# Side-chain replacements in a minibinder against a Micrococcaceae hydroxylase

The target is a hydroxylase from Micrococcaceae.

Target sequence: MNNGSSDNTALSAAGPEHTTSAGPATAAAPYPGEGGASTDSVPAAPTAAATLSSRAALPASASDDALANPRYARFVTDLLGVMAYGELSGFERLSSDARFSPSLADRASLGRLAVQEFEHFELVGAFLADLGVTVEDAMSPFQASIDAFHERTRPGDWYESLMKAYVIDAFSGDFYRSLADTLDPRTRNLIGTIDSGEGAAHLQRRLKEALADDPRLASRLALWGRRLVGEALTQAQRVGIEREYLAGLLFADEADHTQHTTALFSQLTRNHSRRMSALGLTA

Starting binder sequence: STFGFLARDIVLFAALRKAVNGPGSPATKRRRKRDAREYLRLIRRDFGGDENVERFVRDWRRRLRN

Predicted complex (target, then binder):
Amino acid sequence: MNNGSSDNTALSAAGPEHTTSAGPATAAAPYPGEGGASTDSVPAAPTAAATLSSRAALPASASDDALANPRYARFVTDLLGVMAYGELSGFERLSSDARFSPSLADRASLGRLAVQEFEHFELVGAFLADLGVTVEDAMSPFQASIDAFHERTRPGDWYESLMKAYVIDAFSGDFYRSLADTLDPRTRNLIGTIDSGEGAAHLQRRLKEALADDPRLASRLALWGRRLVGEALTQAQRVGIEREYLAGLLFADEADHTQHTTALFSQLTRNHSRRMSALGLTA
Amino acid sequence: STFGFLARDIVLFAALRKAVNGPGSPATKRRRKRDAREYLRLIRRDFGGDENVERFVRDWRRRLRN
């Protein structure tokens, strides 16, 4: 069950990091949308896009026609493939973890969240099918890593189950919301439909109640949260180089995208710290 | 919803690899390394103490010194 990590020998890298502030991104850069949209492999039916330009240009993000571009479509396929398998595996884990519930009401609540995950998987699958991609093909590159993540992060009790569900949902939601403005309208709408926030609010409320009743739980859940992130980092390395076009959104251009990437990860880190503080936990 | 958790980390790894081995001017290469070190600092600040996180940060800091 212990998955292989990178081959690098663990030597101390205690060098302090001090960066001259790179500065935040000055404008939302149309990362992969611009790169993909500018290739001439896109069908020139720009007549429809040109005709519609008099109604409303979408100046900040990928156009309605972006999915016709093969490079952008591959990026969306990978994004939705990891999403679909995350949802399907989330359904499986939440269904299994419901048996830890201390009450029938809690069991039913986790069951509802599991069903919601499966419904989201079906929505993503339908979108992929509309692009001519089977959901199984889109998911398959991510199966080994997600399966290993879940196997190595089996919750030991109800509270670890809630915390895992909360941390995973929060990180996923933050990441996809940070990309939403760069995506084509159809893909953005799908993500907005799936990212309702209702499940996260329920999980947060239940975690706050449990932590208020037992101060010793706080240390355990804080350490558990850090282990979840550490294991996610370990398993993500296994997906490897062949999925670099998933990163194309953020790294298609040099200077502006580098600053945008730094601002993005700083924002995600601040959001996580805020959430842990709201639970009374250290980040 | 549990979607996309791994996707964030895949994007992070692409950025780290580009900082180690990516093409560009010397100034571009220095900026990427600086940004990569900042990502690692934030990760360690927020998730440090976990064995996998400490190993991850240590291993990538070593790779970035080249």

All structures and binding effects described here are predicted by computation; none has been measured.

## F13→T and D59→S

In the binder's first helix, F13 rests against target L233, A236 and Q237. In its third, D59 hydrogen-bonds to target S6. How do two small hydroxyl side chains compare?

Result: A large predicted loss, with no reliable bound arrangement. Threonine may be too polar for this patch, though the effect of D59→S cannot be separated. The starting design remains the parent sequence, on which the next variant is built.

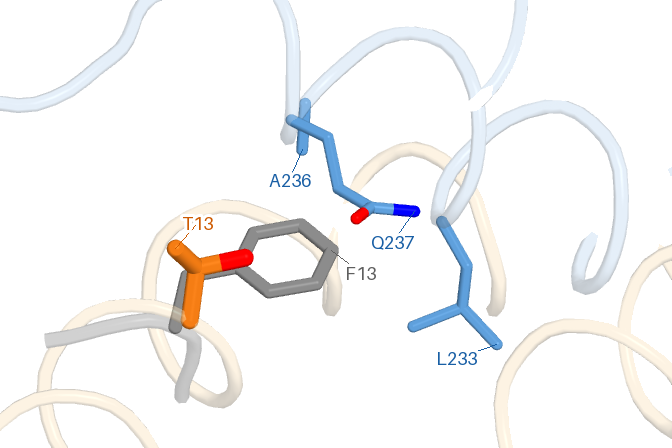
F13→T overlaid on the parent pose, with the old side chain gray, the new one orange, and target L233, A236 and Q237 blue. The close-ups each come from a single predicted structure, whose polar contacts are dashed; the text goes by what most predictions agree on, which may be fewer bonds.

## Y39→M and D46→A

On the binder's second helix, Y39 meets target T261, T262 and F265, while D46 touches target T269. What happens when both become nonpolar?

Result: Predicted affinity rises, and this variant becomes the parent sequence. The binder shifts, placing M39 against target T258, T261 and T262, with A46 still on T269. Binder A14 now reaches target A247, and binder A15 reaches T258 and T261. Flexible methionine and the removal of a charge may let the helices settle better, but neither replacement is tested alone.

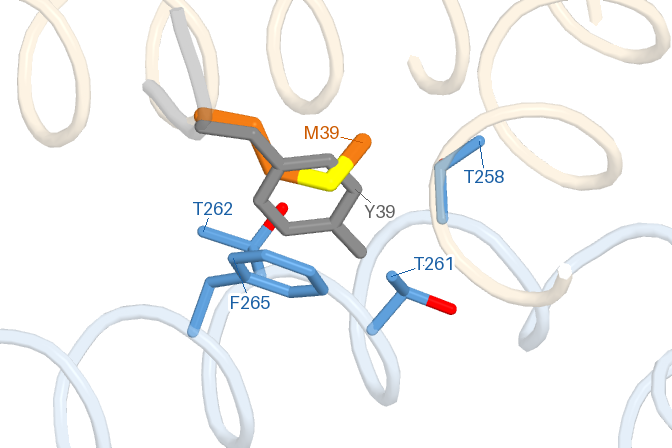
Y39→M beside target T258, T261, T262 and F265.

## R17→M and I43→F

Binder R17, in the first helix, grazes target I241, and binder I43, in the second, lies against target F265. How do methionine and an aromatic ring fare here?

Result: The variant ranks far worse and is set aside. It has no dependable placement on the target. Phenylalanine might crowd the space beside target F265, although losing the arginine could also matter.

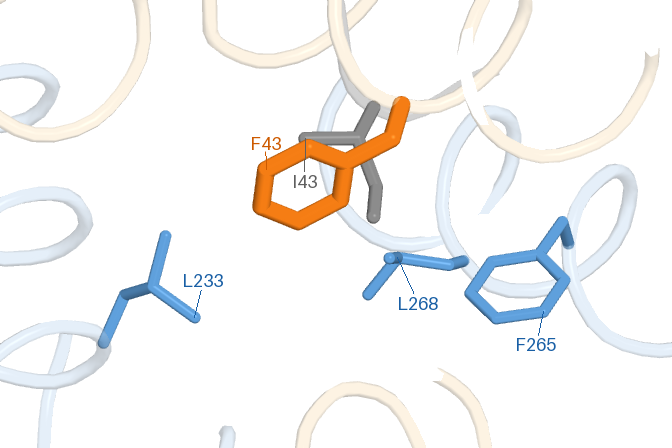
I43→F with target L233, F265 and L268.

## F5→L and L12→S

In the binder's first helix, F5 nestles among target F149, I168, F171 and A232, and L12 touches target F265. What follows from shrinking both?

Result: Predicted affinity falls steeply, and the parent sequence stands. No convincing complex emerges. Both replacements withdraw hydrophobic surface from aromatic target residues, so either could be responsible.

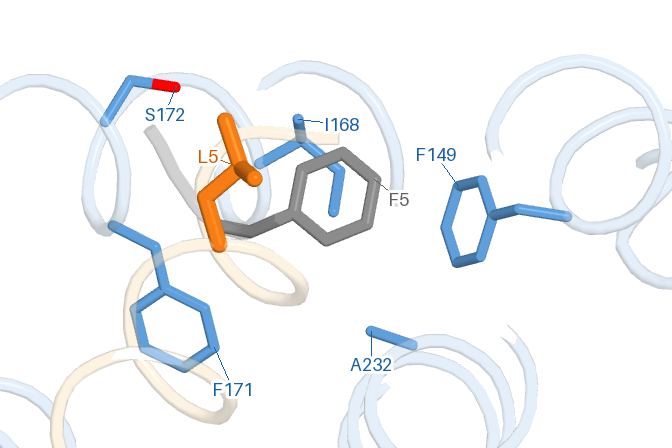
F5→L overlaid on the parent pose, among target F149, I168, F171, S172 and A232.

## T2→Y and F13→R

T2, in the binder's opening loop, contacts target I168, while binder F13 covers target L233, A236 and Q237. What do a ring at the first site and a positive charge at the second do?

Result: This pair underperforms badly in silico and is dropped, its binding geometry unresolved. Arginine's charge plausibly suits the leucine and alanine surface poorly, but the bulky tyrosine may contribute.

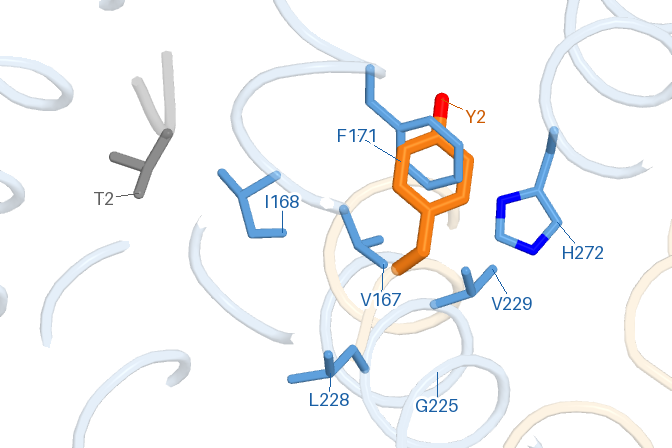
T2→Y overlaid on the parent pose, with target residues including V167, I168, F171 and V229.

## G4→N and F56→Y

Binder G4, in the first helix, hydrogen-bonds through its backbone to target S172. Binder F56, in the third, leans on target L233. Does adding polar groups change the ranking?

Result: Predicted affinity is essentially unchanged, and the parent sequence is retained. Binder N4 sits against target S172, and Y56 touches target L233 and Q237. Binder F13 trades target L233 and A236 for G240 and I241, so gains and losses may cancel.

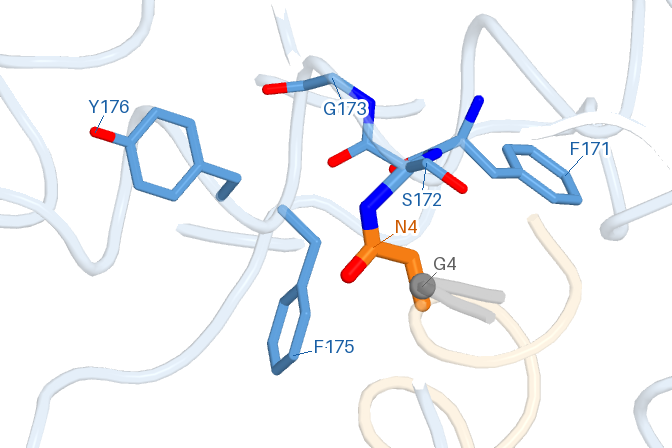
G4→N near target F171, S172, G173, F175 and Y176.

## I43→L

Binder I43 packs against target F265. Leucine has the same atoms but branches one carbon farther from the backbone. Does that difference matter?

Result: The variant ranks worse, so I43 stays. L43 keeps target F265 and adds L233, and binder K18 gains a salt bridge to target D253. However, binder D9, V11 and A14 lose their respective contacts with target A236, F175 and A247. The altered shape may unseat the first helix, outweighing the local gain.

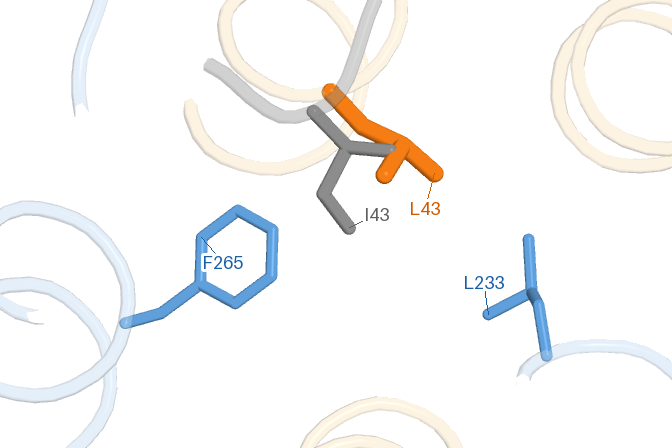
I43→L beside target L233 and F265.

## L12→K and D50→N

Binder L12 meets target F265, and D50, in the loop after the binder's second helix, lies against target R226. What comes of adding a positive charge and removing a negative one?

Result: A large predicted loss leaves the parent sequence in place. The binder cannot be positioned with confidence. Burying lysine by the target's F265 could be costly, as could giving up an acid near its R226.

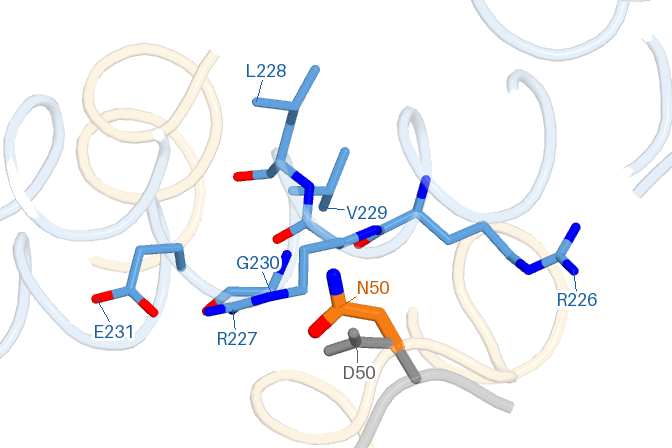
D50→N overlaid on the parent pose, alongside target R226 through E231.

## R31→N

R31, on the binder's second helix, only brushes target A255 and T258. How does a shorter, neutral residue perform at this edge?

Result: Predicted affinity falls, and R31 is kept. N31 still skims target T258, but binder A15 loses its contact with that residue. The effect may be indirect, since position 31's own faint contacts explain little.

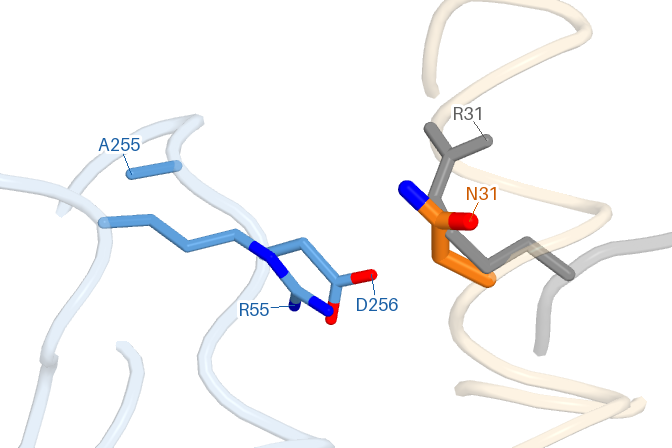
R31→N with target R55, A255 and D256.

## A7→F and K18→Y

Along the binder's first helix, A7 touches target F175, and K18 makes glancing contact with target F251, E254 and H257. What is the effect of two added aromatic rings?

Result: The variant ranks far worse and is not carried forward. Binder F7 reaches target F75, L79, V82, F175 and L246, and Y18 rests on target H257. Binder L6 gains target Q235, but I10 loses target F142 and D35 loses hydrogen bonds to target T258 and Q259. The extra bulk may create local contacts at the expense of the overall fit.

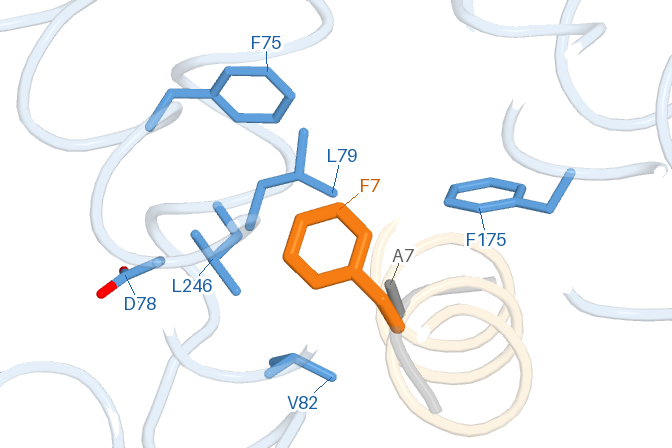
A7→F among target F75, D78, L79, V82, F175 and L246.

## L12→F and F47→D

Binder L12 contacts target F265, while F47, at the end of the binder's second helix, lies across target V229, T269 and H272. What if one site gains a ring and the other exchanges its ring for an acid?

Result: Predicted affinity falls sharply, no trustworthy pose is found, and neither replacement is kept. Aspartate probably cannot supply the broad nonpolar face of F47, and phenylalanine may be too large at position 12.

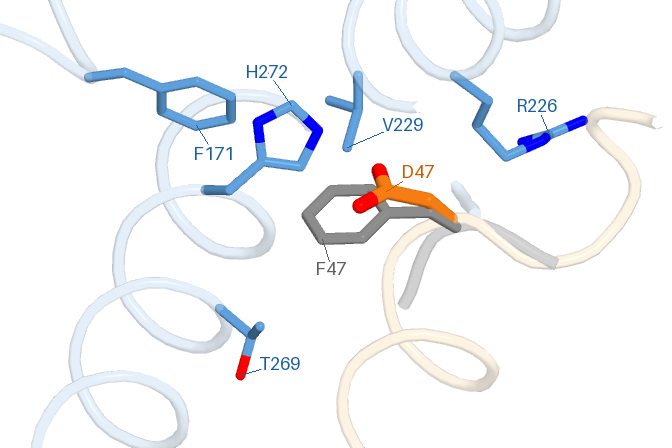
F47→D overlaid on the parent pose, with target F171, R226, V229, T269 and H272.

## L12→V and F47→H

Binder L12 again starts on target F265, and F47 on target V229, T269 and H272. Valine preserves aliphatic character, and histidine preserves a ring. How do these closer relatives rank?

Result: Far worse than the parent sequence, which stays. The bound arrangement is again uncertain. Valine's shorter reach, histidine's polarity or both may weaken the modelled packing, suggesting that chemical resemblance is not enough at one or both sites.

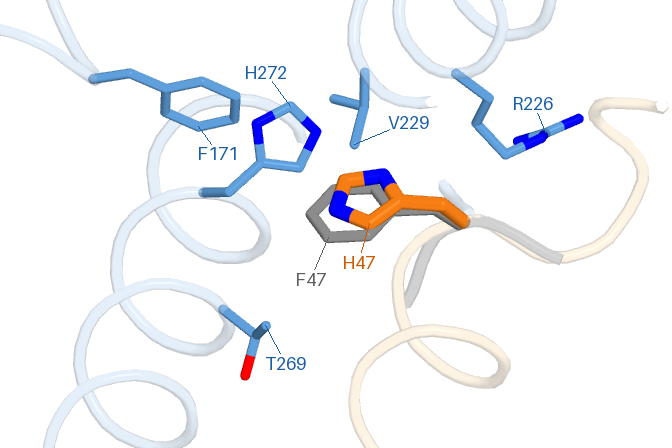
F47→H overlaid on the parent pose, with target F171, R226, V229, T269 and H272.

## T28→W and R32→I

In the binder's second helix, T28 has no persistent target contact, while R32 forms a salt bridge with target E254 and touches T258. How does this region respond to hydrophobic residues?

Result: The variant underperforms by a wide margin in silico and is discarded. The binder moves, W28 only grazes target E254, and I32 scarcely reaches target T258. Binder A15 also loses target T258 and T261. A charge pair seems to have been exchanged for very little packing, though either replacement could drive the movement.

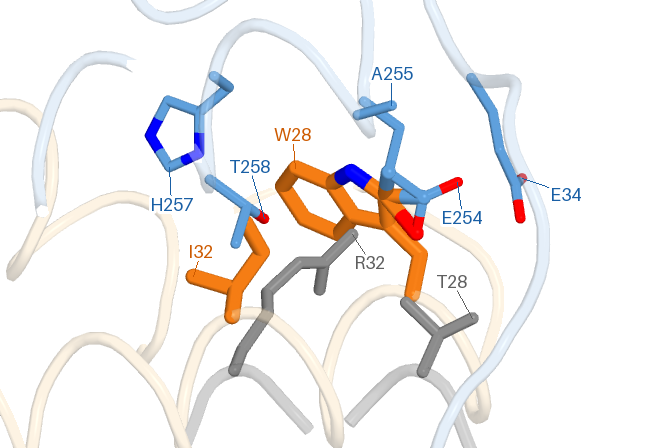
T28→W and R32→I with target E34, E254, A255, H257 and T258.

## D35→N

Binder D35, in the second helix, sits against target T258 and Q259, hydrogen-bonding to T258 and the backbone of Q259. Its own backbone bonds to target T262. What happens with a neutral amide of similar size?

Result: A large predicted loss, so D35 remains. No well-defined complex is obtained. Asparagine removes the charge and turns one hydrogen-bond acceptor into a donor, which may not suit this polar site.

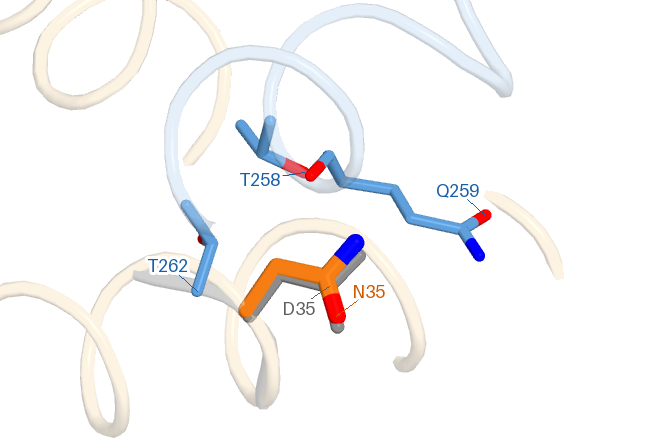
D35→N overlaid on the parent pose, beside target T258, Q259 and T262.

## F13→V

Binder F13 spans target L233, A236 and Q237. How does a small, branched hydrocarbon compare with the ring?

Result: The variant outperforms the parent sequence in silico and takes its place. V13 keeps target A236 and Q237, while binder L6, D9 and I10 gain target Q235, A232 and A236, respectively. Binder D9 loses target A236, and D35 loses its hydrogen bonds to target T258 and Q259, so those bonds alone probably do not explain the D35→N result.

A compact nonpolar residue may let the first helix seat more closely. The similarly shaped but polar threonine fares much worse, though that variant also carries D59→S.

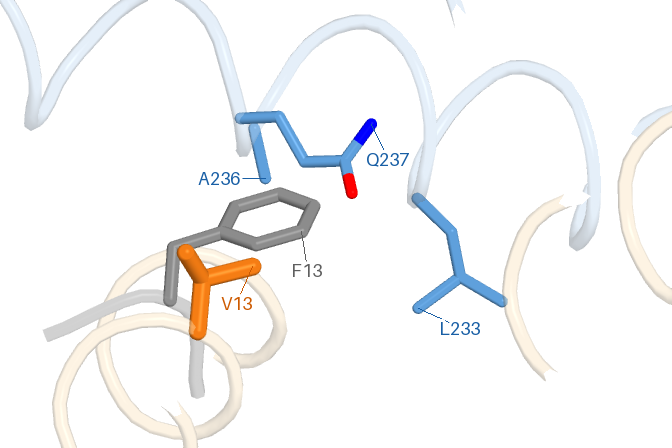
F13→V against target L233, A236 and Q237.

## T2→R

In the current parent sequence, binder T2 touches and hydrogen-bonds to target E117. What does a long, positive side chain do near this acid?

Result: The ranking hardly moves, and T2 is retained. R2 forms a salt bridge with target D169, and its backbone bonds to target E117, D169 and S172. Binder R31 also gains packing on target A255. The cost of ordering and desolvating a flexible arginine may offset these additions.

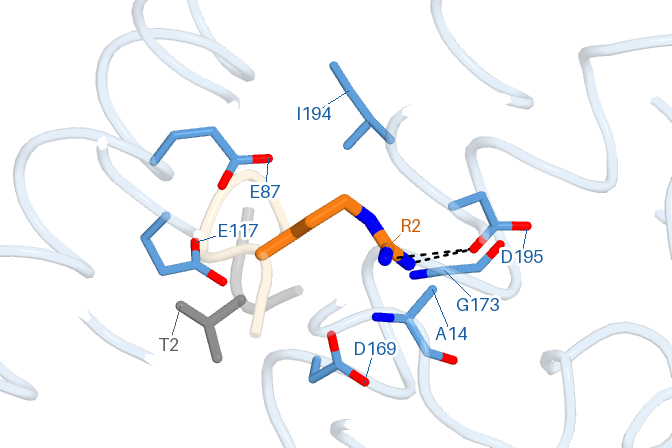
T2→R with target residues including E87, E117, D169 and D195.

## R8→A and R55→Q

Binder R8, in the first helix, lies among target F171, F175, F265 and L268. Binder R55, in the third, makes no lasting target contact. What follows when both arginines are replaced?

Result: A predicted gain, and both replacements are adopted. A8 keeps target F175 and F265. In the binder's opening loop, T2 gains target M83 and a backbone hydrogen bond to E87, and F3 gains target F149. Binder D35 is no longer close to the like-charged target D256, but loses packing on Q259, while binder F47 loses target F171.

Taking a charge out of a hydrophobic cluster is a plausible explanation, although no variant separates R8→A from R55→Q.

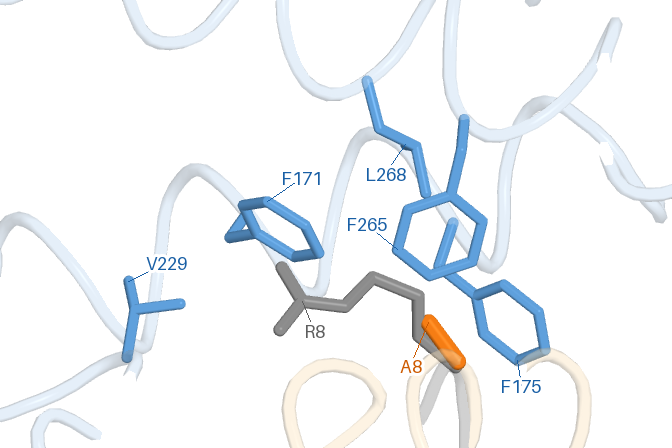
R8→A among target F171, F175, V229, F265 and L268.

## The final design and what the target favors

The best design of the series carries R8→A, F13→V, Y39→M, D46→A and R55→Q, and it ranks far better in silico than the start.

Final binder sequence: STFGFLAADIVLVAALRKAVNGPGSPATKRRRKRDAREMLRLIRRAFGGDENVEQFVRDWRRRLRN

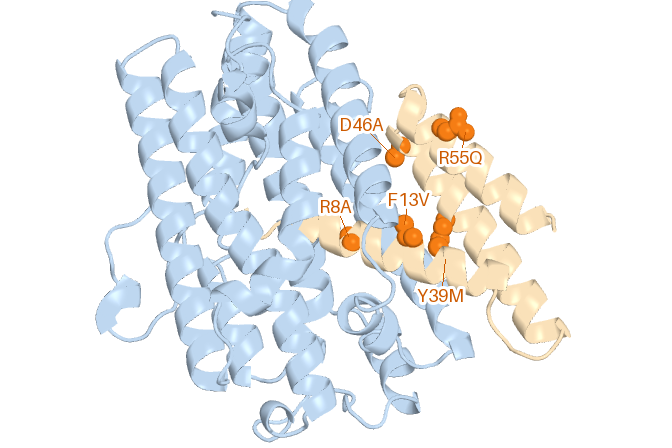
The final complex, with the target pale blue, the binder pale orange, and side chains that differ from the start as orange spheres.

The predictions favor a mostly nonpolar, closely fitted face on the binder's opening loop and first helix. Aromatic F3 and F5 occupy the region around target F149 and I168. Binder L6, I10, V11 and L12 supply aliphatic packing, and the best design has small residues between them: alanine at 7 and 8, and valine at 13. Every variant that replaces L12 ranks far worse, though each carries another replacement too.

On the binder's second helix, the favored set is M39 against the target's threonines, I43 against target F265, and A46 and F47 around target T269. Isoleucine is preferred to leucine at 43, and both R31 and D35 are preferred to asparagine. The case for keeping binder R32 and D50 rests on paired replacements and is less certain.

The predictions argue against placing charge on the target's hydrophobic patches, adding aromatic bulk where smaller residues already fit, and stripping charged residues from the polar stretch near target T258. They favor a good fit along both helices over extra contacts at any one position.